The target is a plasmid stabilization protein from Pseudidiomarina, possibly a single domain of it, and the binder is a 118-residue nanobody.

Target sequence: MIFWEMDALQDRFEFYRFIHAENPIAAERADVHLVKAIQRLEQFPELGVKRPDLPGRFLVIPSLSLTVLYTHELKEAVTTVYILRAWHEKRHYPPPFKQPSANS

Starting nanobody: ELQLVESGGGLVQAGGSLTVSCAASGFTLAIHRMGWSRQAPGKERELVAYITILGKTKYEDTVKGRFTISRDNAKNTLYLQMNSLKPEDTAMYYCARRQSGSGEFAYWGQGTQVTVSG

Modelled complex:
């Protein structure tokens, strides 16, 4: 089973929207690719790398430049994967260190 | 439910050091991009440091080499170590979380005042 936490769904939407603004077809293909990469974690939940300072494991999807943070559990022979975050490491740097005046 | 509580501010002499802290509750700090912003009187709030989910750090040019952002994920706490402080570093310091979806930094705390004299 695959569960997307709320932050991960919002990350997935942010990723899709960013591509869709330039190329709707590429956005759809990228989302399909993301979903397929996530589905492999049901069979291979330890495919991602464990880091001591992070909860769970992270998996890099190089073709999408995405990093996926997830946890998994095995209970009664059922593997459940929880997708915590899915982000583009480079795209989220603030180019200047100046923020908008409004917080919304 | 979501809270960010800044602390550790105070009065310090120019050239001195100070560490400010931010205790997070209602969310897991380790899985969010976090930052420190400051606001001097009559000026806009500006991001001065941030840390990524994987622990990579970035700094605004005027604080690079003097400020160090760090986190203690077990304590759900963010830190800003400030060295070689200057009078122009005088400001209210806020910790911030990058919001999923929008990508904007959000603020929930009252801030902690840092005042550099001399």
């Amino acid at each position: 089973m695959i569960f997307w936490e709320m932050d991960a769904l919002q990350d997935r939407f942010e990723f899709y929207r960013f591509i869709h603004a330039e190329n709707p077809i590429a956005a759809e293909r990228a989302d399909v690719h993301l979903v397929k990469a996530i589905q492999r974690l049901e069979q291979f939940p330890e495919l991602g790398v464990k880091r001591p300072d992070l909860p769970g494991r992270f998996l890099v999807i190089p073709s999408l430049s995405l990093t996926v943070l997830y946890t998994h559990e095995l209970k009664e022979a059922v593997t459940t994967v929880y997708i915590l975050r899915a982000w583009h490491e480079k795209r989220h740097y603030p180019p200047p260190f100046k923020q908008p005046s409004a917080n919304s | 439910e979501l809270q960010l509580v800044e602390s550790g501010g105070g009065l310090v002499q120019a050239g001195g050091s100070l560490t400010v802290s931010c205790a997070a509750s209602g969310f897991t700090l380790a899985i969010h991009r976090m930052g420190w912003s400051r606001q001097a009187p009559g000026k806009e709030r500006e991001l001065v440091a941030y840390i990524t989910i994987l622990g990579k750090t970035k700094y605004e040019d005027t604080v690079k080499g003097r400020f160090t952002i760090s986190r203690d994920n077990a304590k759900n706490t963010l830190y800003l170590q400030m060295n070689s402080l200057k009078p122009e570093d005088t400001a209210m310091y806020y910790c911030a979380r990058r919001q999923s979806g929008s990508g904007e930094f959000a603020y929930w705390g009252q801030g902690t005042q840092v005042t550099v004299s001399g």

The site combines a largely acidic helix (Asp7, Gln10, Glu14, Arg17), a strand surface (Phe58, Leu69, Arg85, Trp87) and loops, including a proline-rich stretch carrying His92 and Phe97. At the start, the binder's CDR3 meets the helix, CDR1 and CDR2 cover the strands, and CDR2 and framework residues gather around target Phe97. Numbering is sequential along each chain and follows no antibody scheme.

All structures and outcomes here are computed predictions and may not reflect real binding. Each variant is made from, and compared with, the best design so far, called the parent.

## Variant 1: A106T

Swapping in A106T is predicted to leave the nanobody a weaker binder. Neither alanine nor threonine at this CDR3 position makes a steady target contact. Elsewhere, however, binder Arg98 loses its salt bridge to target Glu14, binder Ser100 lets go of target Asp7, and binder Arg33 comes near the like charge of target Arg85. The branched threonine may disturb how CDR3 is presented to the helix. Ala106 stays.

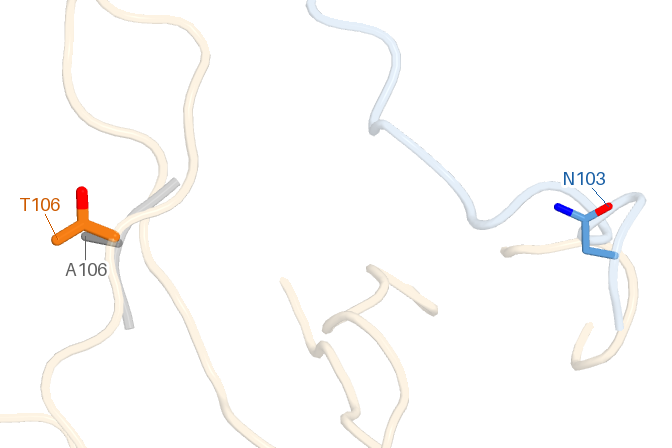
A106T near target Asn103, with the old side chain in gray, the new one in orange and the target in blue. These views use one predicted model apiece and draw its polar contacts as dashes; a bond that most other predictions lack is treated as absent in the text.

## Variant 2: G101R

Against the target, the G101R variant is expected to perform worse than the parent. The backbone of CDR3 Gly101 hydrogen-bonds to target Glu14 and Arg17. Arginine gives up those bonds and rests against target Gln10, while binder Arg98 and Ser100 lose their links to target Glu14 and Asp7. A positive charge looks attractive beside an acidic helix, but glycine's small size or backbone freedom probably matters more. Gly101 is kept.

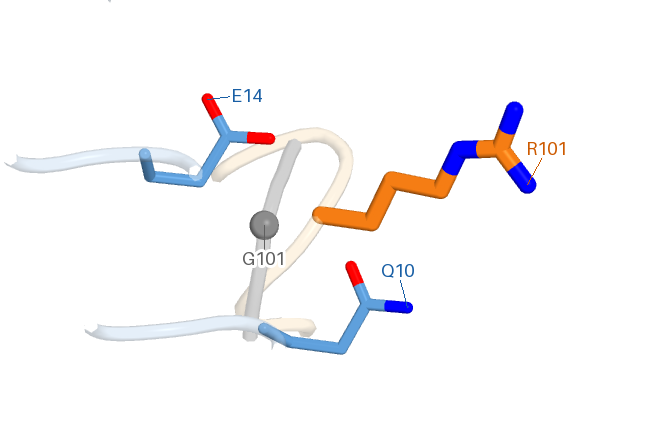
G101R with target Gln10 and Glu14.

## Variant 3: I31Y

The prediction is that I31Y weakens binding. In CDR1, Ile31 lies against target Pro55 and Leu69, and its backbone hydrogen-bonds to target Arg85. Tyrosine preserves all this and also reaches target Leu84, and binder Ile53 gains target Phe58, but binder Gly101 loses its bond to target Arg17. The larger ring may seat the binder less well despite the added packing, and it is not carried forward.

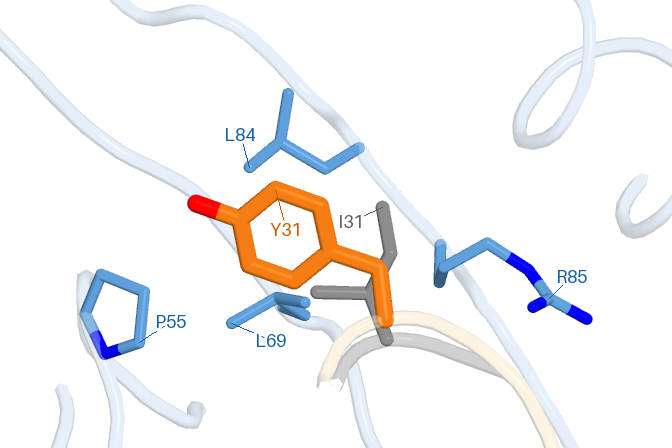
I31Y with target Pro55, Leu69, Leu84 and Arg85.

## Variant 4: S100H

For S100H, the computed binding verdict is strongly unfavorable. Ser100 in CDR3 sits against target Asp7 and Gln10 and hydrogen-bonds to target Asp7 and Arg85. With histidine, the binder cannot be placed reliably, so there are no new contacts to read. A plausible inference is that this polar niche fits a hydroxyl but not a ring. The parent stands.

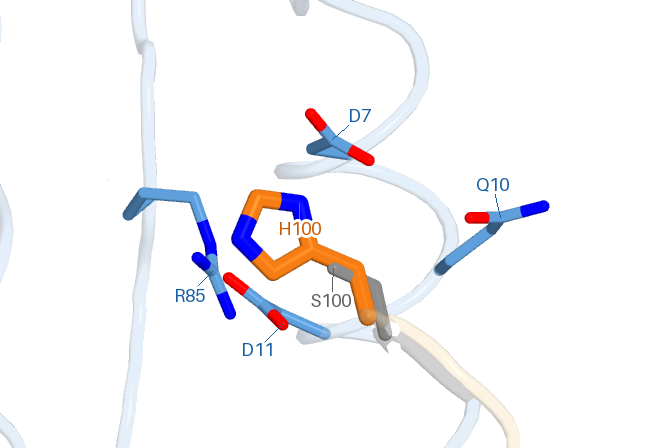
S100H laid onto the parent's pose, with target Asp7, Gln10, Asp11 and Arg85.

## Variant 5: K58I

In the modelled complex, K58I is an affinity-reducing mutation. Lys58 in CDR2 leans on target Phe97. Isoleucine keeps that contact and adds target Pro95, as does binder Leu47. Yet binder Arg33 loses its hydrogen bond to the backbone of target His88, and the bridge from binder Arg98 to target Glu14 breaks. The local hydrophobic gain apparently fails to repay these polar losses, so Lys58 remains.

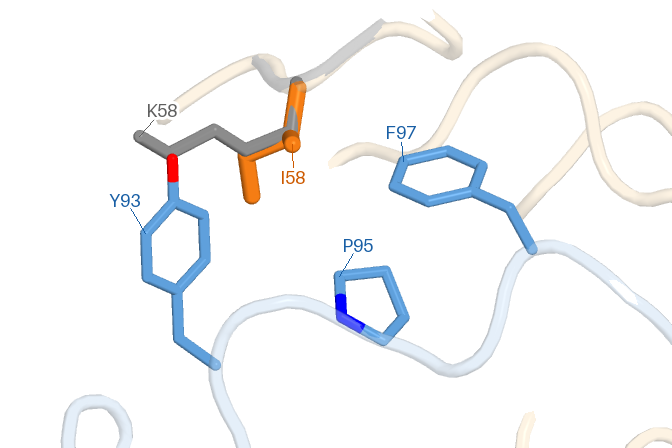
K58I with target Tyr93, Pro95 and Phe97.

## Variant 6: F105E

Swapping in F105E is predicted to make a far weaker binder. Phe105 in CDR3 has no steady target contact, yet glutamate leaves the complex without a dependable arrangement. Direct contacts do not explain this; a large, mostly nonpolar side chain may be needed to support the loop. The parent is unchanged.

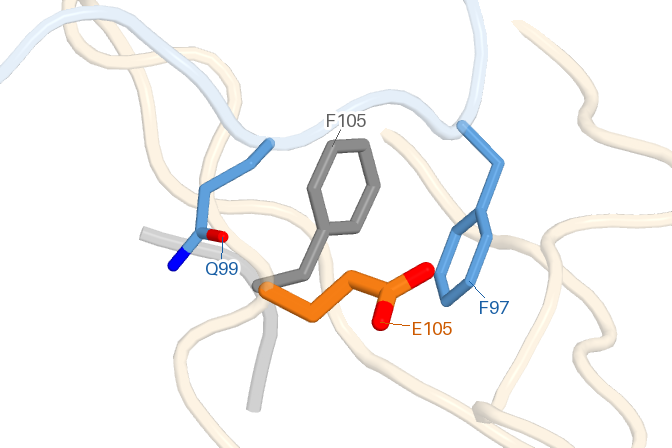
F105E with target Phe97 and Gln99.

## Variant 7: F105R

The F105R variant is expected to perform far worse against the target than the parent. Again the binder gives up a ring with no lasting target contact, and again its placement becomes uncertain. Since both signs of charge fare badly, lost hydrophobic character is a likelier cause than one particular repulsion. Arginine is set aside.

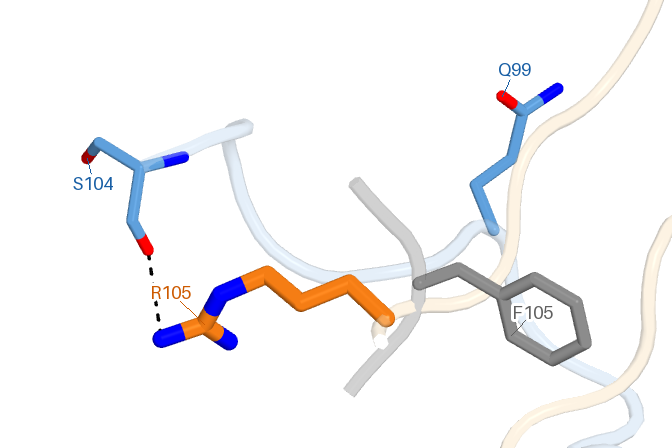
F105R with target Gln99 and Ser104.

## Variant 8: Y50R

The expectation is that Y50R greatly weakens binding. Tyr50 in CDR2 joins binder Leu47, Lys58 and Glu60 around target Phe97. No trustworthy complex emerges with arginine. Replacing a rigid aromatic surface with a flexible charged chain probably spoils the seat for the target's ring. Tyr50 is retained.

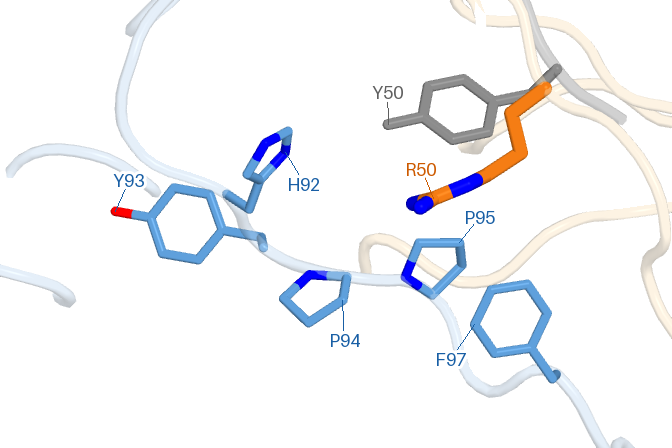
Y50R with target His92, Tyr93, Pro94, Pro95 and Phe97.

## Variant 9: I53M

For I53M, the predicted binding verdict is unfavorable. Ile53 in CDR2 rests on target Arg85 and Trp87. Methionine keeps both and extends to target Phe58, while binder Glu44 gains a salt bridge to target Lys98. These gains do not explain the result, though holding a more flexible side chain in place may carry a cost. Ile53 stays.

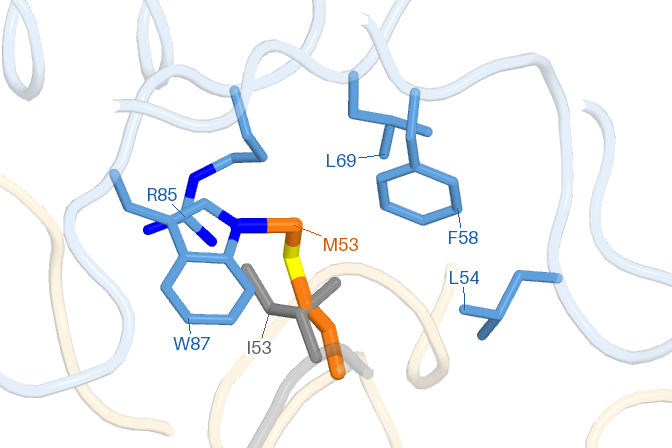
I53M with target Leu54, Phe58, Leu69, Arg85 and Trp87.

## Variant 10: F105L

In the modelled complex, F105L is roughly affinity-neutral. Where phenylalanine has no steady partner, leucine touches target Pro95, but binder Ser100 loses its contact with target Gln10 and its bond to target Arg85. Gain and loss may cancel. A sizeable nonpolar side chain seems sufficient here even without a ring, but with no advantage, leucine is not adopted.

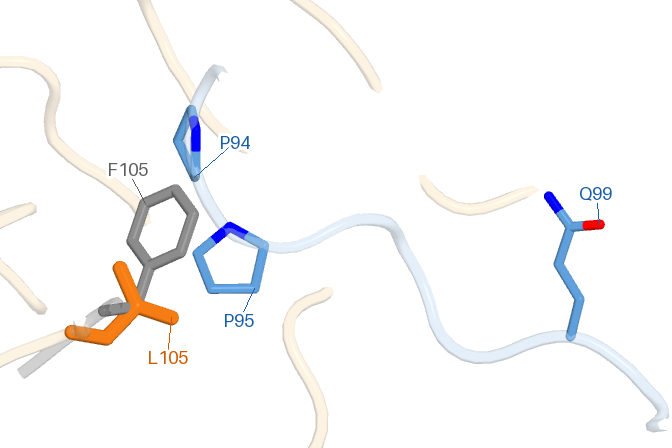
F105L with target Pro94, Pro95 and Gln99.

## Variant 11: F105Y

Swapping in F105Y is predicted to make the nanobody a stronger binder. Phenylalanine has no steady target contact, and tyrosine only grazes target Pro96. Meanwhile, binder Arg33 moves its hydrogen bond from the backbone of target His88 to target His92. These small changes do not clearly explain the gain; tyrosine may preserve the ring's support while subtly adjusting the loops. This variant becomes the parent.

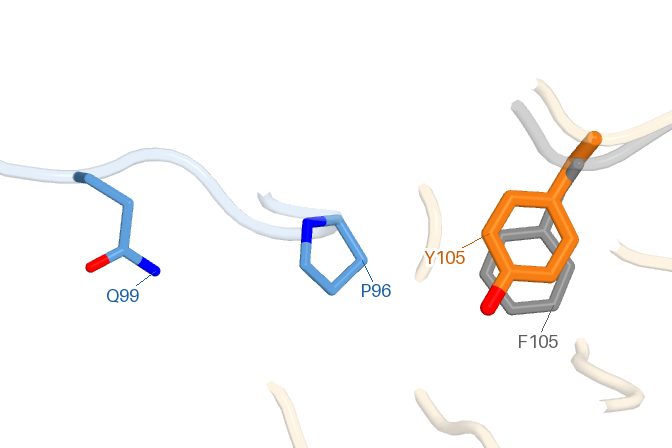
F105Y with target Pro96 and Gln99.

## Variant 12: I31L

Against the target, the I31L variant is expected to perform far worse than the new parent. Binder Ile31 fits against target Pro55 and Leu69, with its backbone bonded to target Arg85, whereas leucine yields no reliable binding geometry. The two side chains are isomers, so shape appears to matter beyond hydrophobicity, which also fits the tyrosine result. Ile31 is kept.

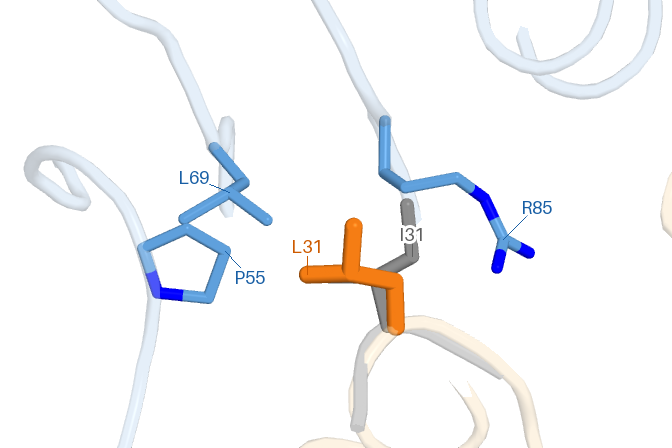
I31L laid onto the parent's pose, with target Pro55, Leu69 and Arg85.

## Variant 13: G103D

The prediction is that G103D sharply weakens binding. Gly103 in CDR3 only brushes target Glu14, Tyr93 and Pro94, and with aspartate the binder's position is left in doubt. Light contact need not mean spare room: a new carboxylate could crowd the target's loop or repel its Glu14. The glycine remains.

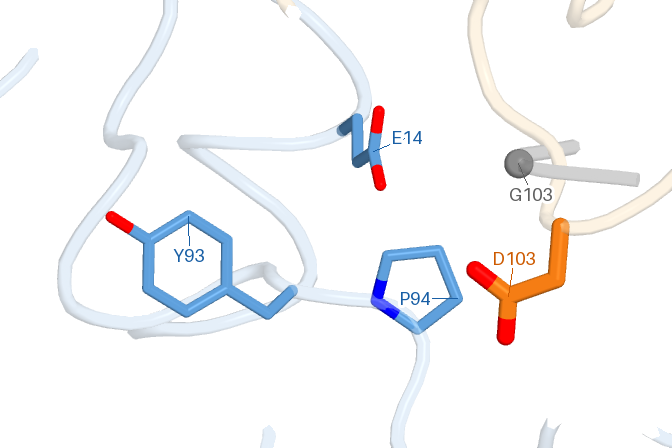
G103D with target Glu14, Tyr93 and Pro94.

## Variant 14: G101D

For G101D, the computed binding verdict is strongly unfavorable. Binder Gly101 bonds through its backbone to target Glu14 and Arg17, and the aspartate variant finds no convincing fit. As arginine also fares poorly, having a side chain at all may be the problem, with repulsion from the acidic helix adding to it here. The parent stands.

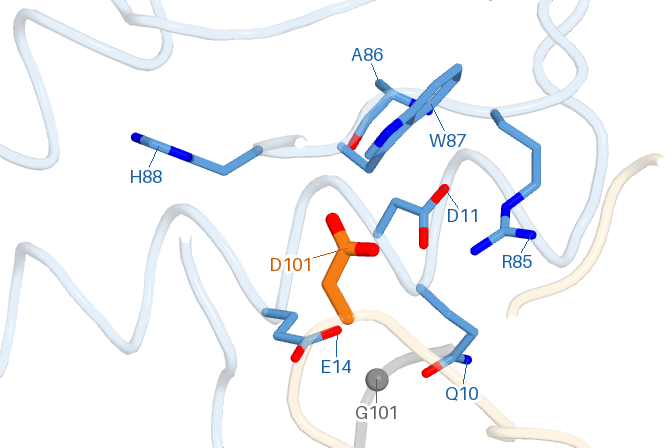
G101D laid onto the parent's pose, with target Gln10, Asp11, Glu14, Arg85, Ala86, Trp87 and His88.

## Variant 15: S100Y

For the binder in complex with the target, S100Y is predicted to reduce affinity greatly. In the current parent, Ser100 nestles against target Asp7 and Gln10 and hydrogen-bonds to target Asp11 and Arg85. Tyrosine leaves the interface unresolved. It retains a hydroxyl but holds it much farther out, so, like histidine, it is probably too large. Ser100 stays.

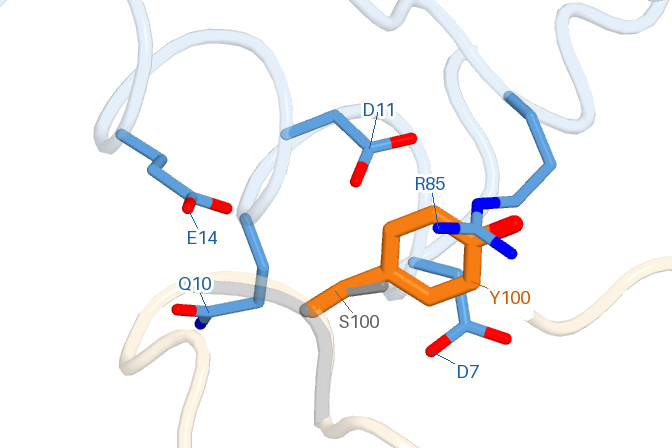
S100Y laid onto the parent's pose, with target Asp7, Gln10, Asp11, Glu14 and Arg85.

## Variant 16: Y105S

Swapping in Y105S is expected to leave a far weaker binder. Binder Tyr105 merely skims target Pro96, yet serine gives no well-defined complex. A hydroxyl alone is evidently not enough. Across this position, phenylalanine, leucine and tyrosine are tolerated, suggesting that uncharged bulk supports CDR3. Tyr105 is retained.

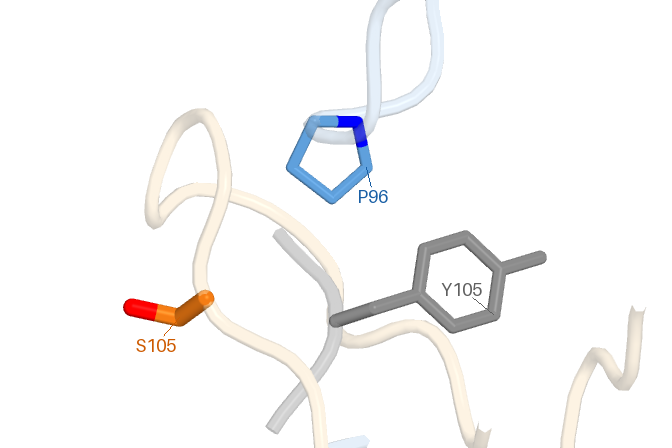
Y105S with target Pro96.

## Variant 17: I53M

Made this time alongside binder Tyr105, the I53M variant is predicted to perform worse than the parent. Methionine meets target Arg85 and Trp87 just as isoleucine does. Binder Leu54 gains contact with target Arg51, while binder Ser100 slips off target Asp7. That exchange offers no clear cause, but the same outcome in two backgrounds suggests that the stiffer isoleucine suits this surface, and it stays.

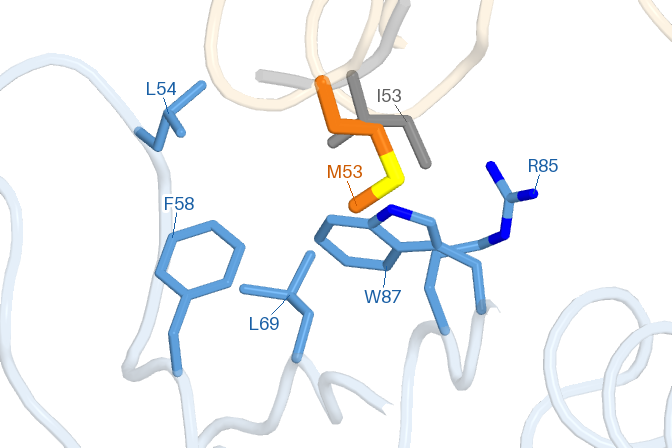
I53M with target Leu54, Phe58, Leu69, Arg85 and Trp87.

## Variant 18: R33F

The expectation is that R33F greatly strengthens binding. In the parent, CDR1 Arg33 hydrogen-bonds to target His92. Phenylalanine trades that bond for packing against both Trp87 and His92 of the target. A nonpolar ring probably suits these aromatic neighbors better and avoids the cost of burying a charge. It also removes a positive group that several earlier variants place near target Arg85. R33F joins F105Y in the parent.

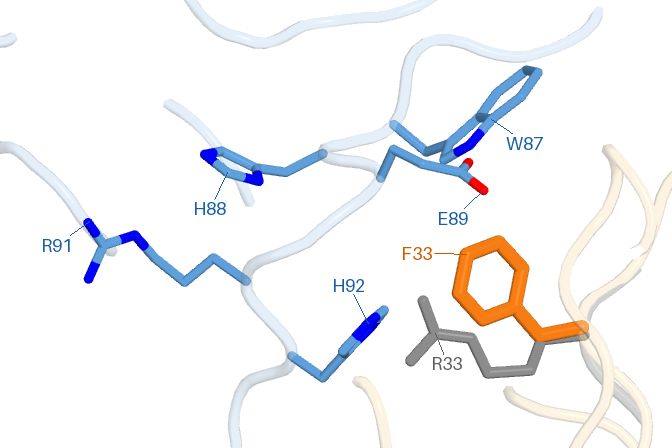
R33F with target Trp87, His88, Glu89, Arg91 and His92.

## Variant 19: R98N

For R98N, the predicted binding verdict is strongly unfavorable. Arg98 in CDR3 forms a salt bridge with target Glu14 and hydrogen-bonds to the backbone of target Tyr93. The shorter, neutral asparagine only rests against that tyrosine. The binder shifts, its Phe33 and Tyr50 losing target His92 and its Leu47 losing target Pro96. Arginine's reach and charge seem to anchor the binder to helix and loop together, so it is kept.

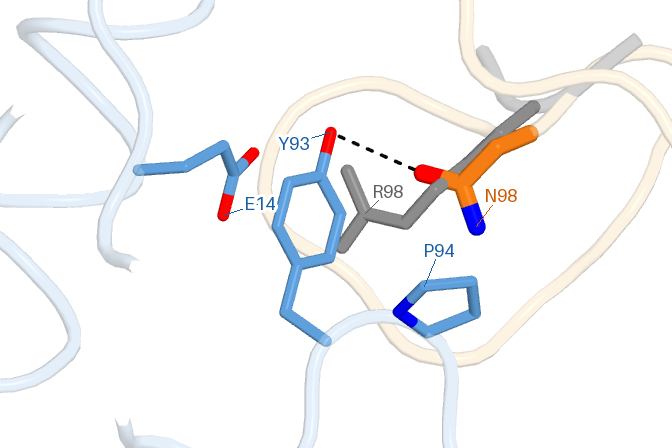
R98N with target Glu14, Tyr93 and Pro94.

## What the target wants

The best design is R33F/F105Y, which has a confidently modelled interface and is predicted to bind far better than the starting nanobody.

Final sequence: ELQLVESGGGLVQAGGSLTVSCAASGFTLAIHFMGWSRQAPGKERELVAYITILGKTKYEDTVKGRFTISRDNAKNTLYLQMNSLKPEDTAMYYCARRQSGSGEYAYWGQGTQVTVSG

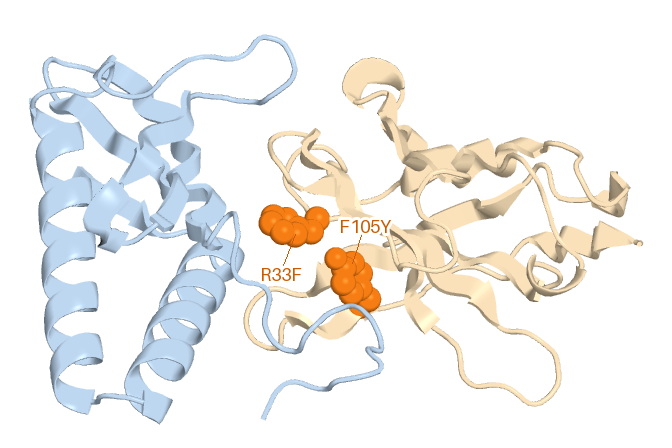
The whole final complex, with the target in pale blue, the binder in pale orange and the R33F/F105Y side chains as orange spheres.

Over the target's strands and loops, the predictions favor well-shaped hydrophobic side chains. Binder Phe33 meets target Trp87 and His92, and binder Tyr50 meets target His92, Pro96 and Phe97; both rings are preferred to arginine. Isoleucine is favored at binder position 31, against target Pro55 and Leu69, and at binder position 53, against target Arg85 and Trp87. Beside target Phe97, though, binder Lys58 does better than isoleucine.

At the helix, the predictions favor a precise polar fit from the binder's CDR3: a long, positive Arg98 for target Glu14, a small Ser100 for target Asp7, and glycines at 101 and 103. In support, binder position 105 prefers a large uncharged side chain, with tyrosine the best tried, and position 106 prefers alanine to threonine.

The predictions argue against rings at binder position 100, charged replacements for the two glycines, and small or charged residues at 105. They also caution against adding packing for its own sake, especially when CDR3 loses its polar hold on the helix in return.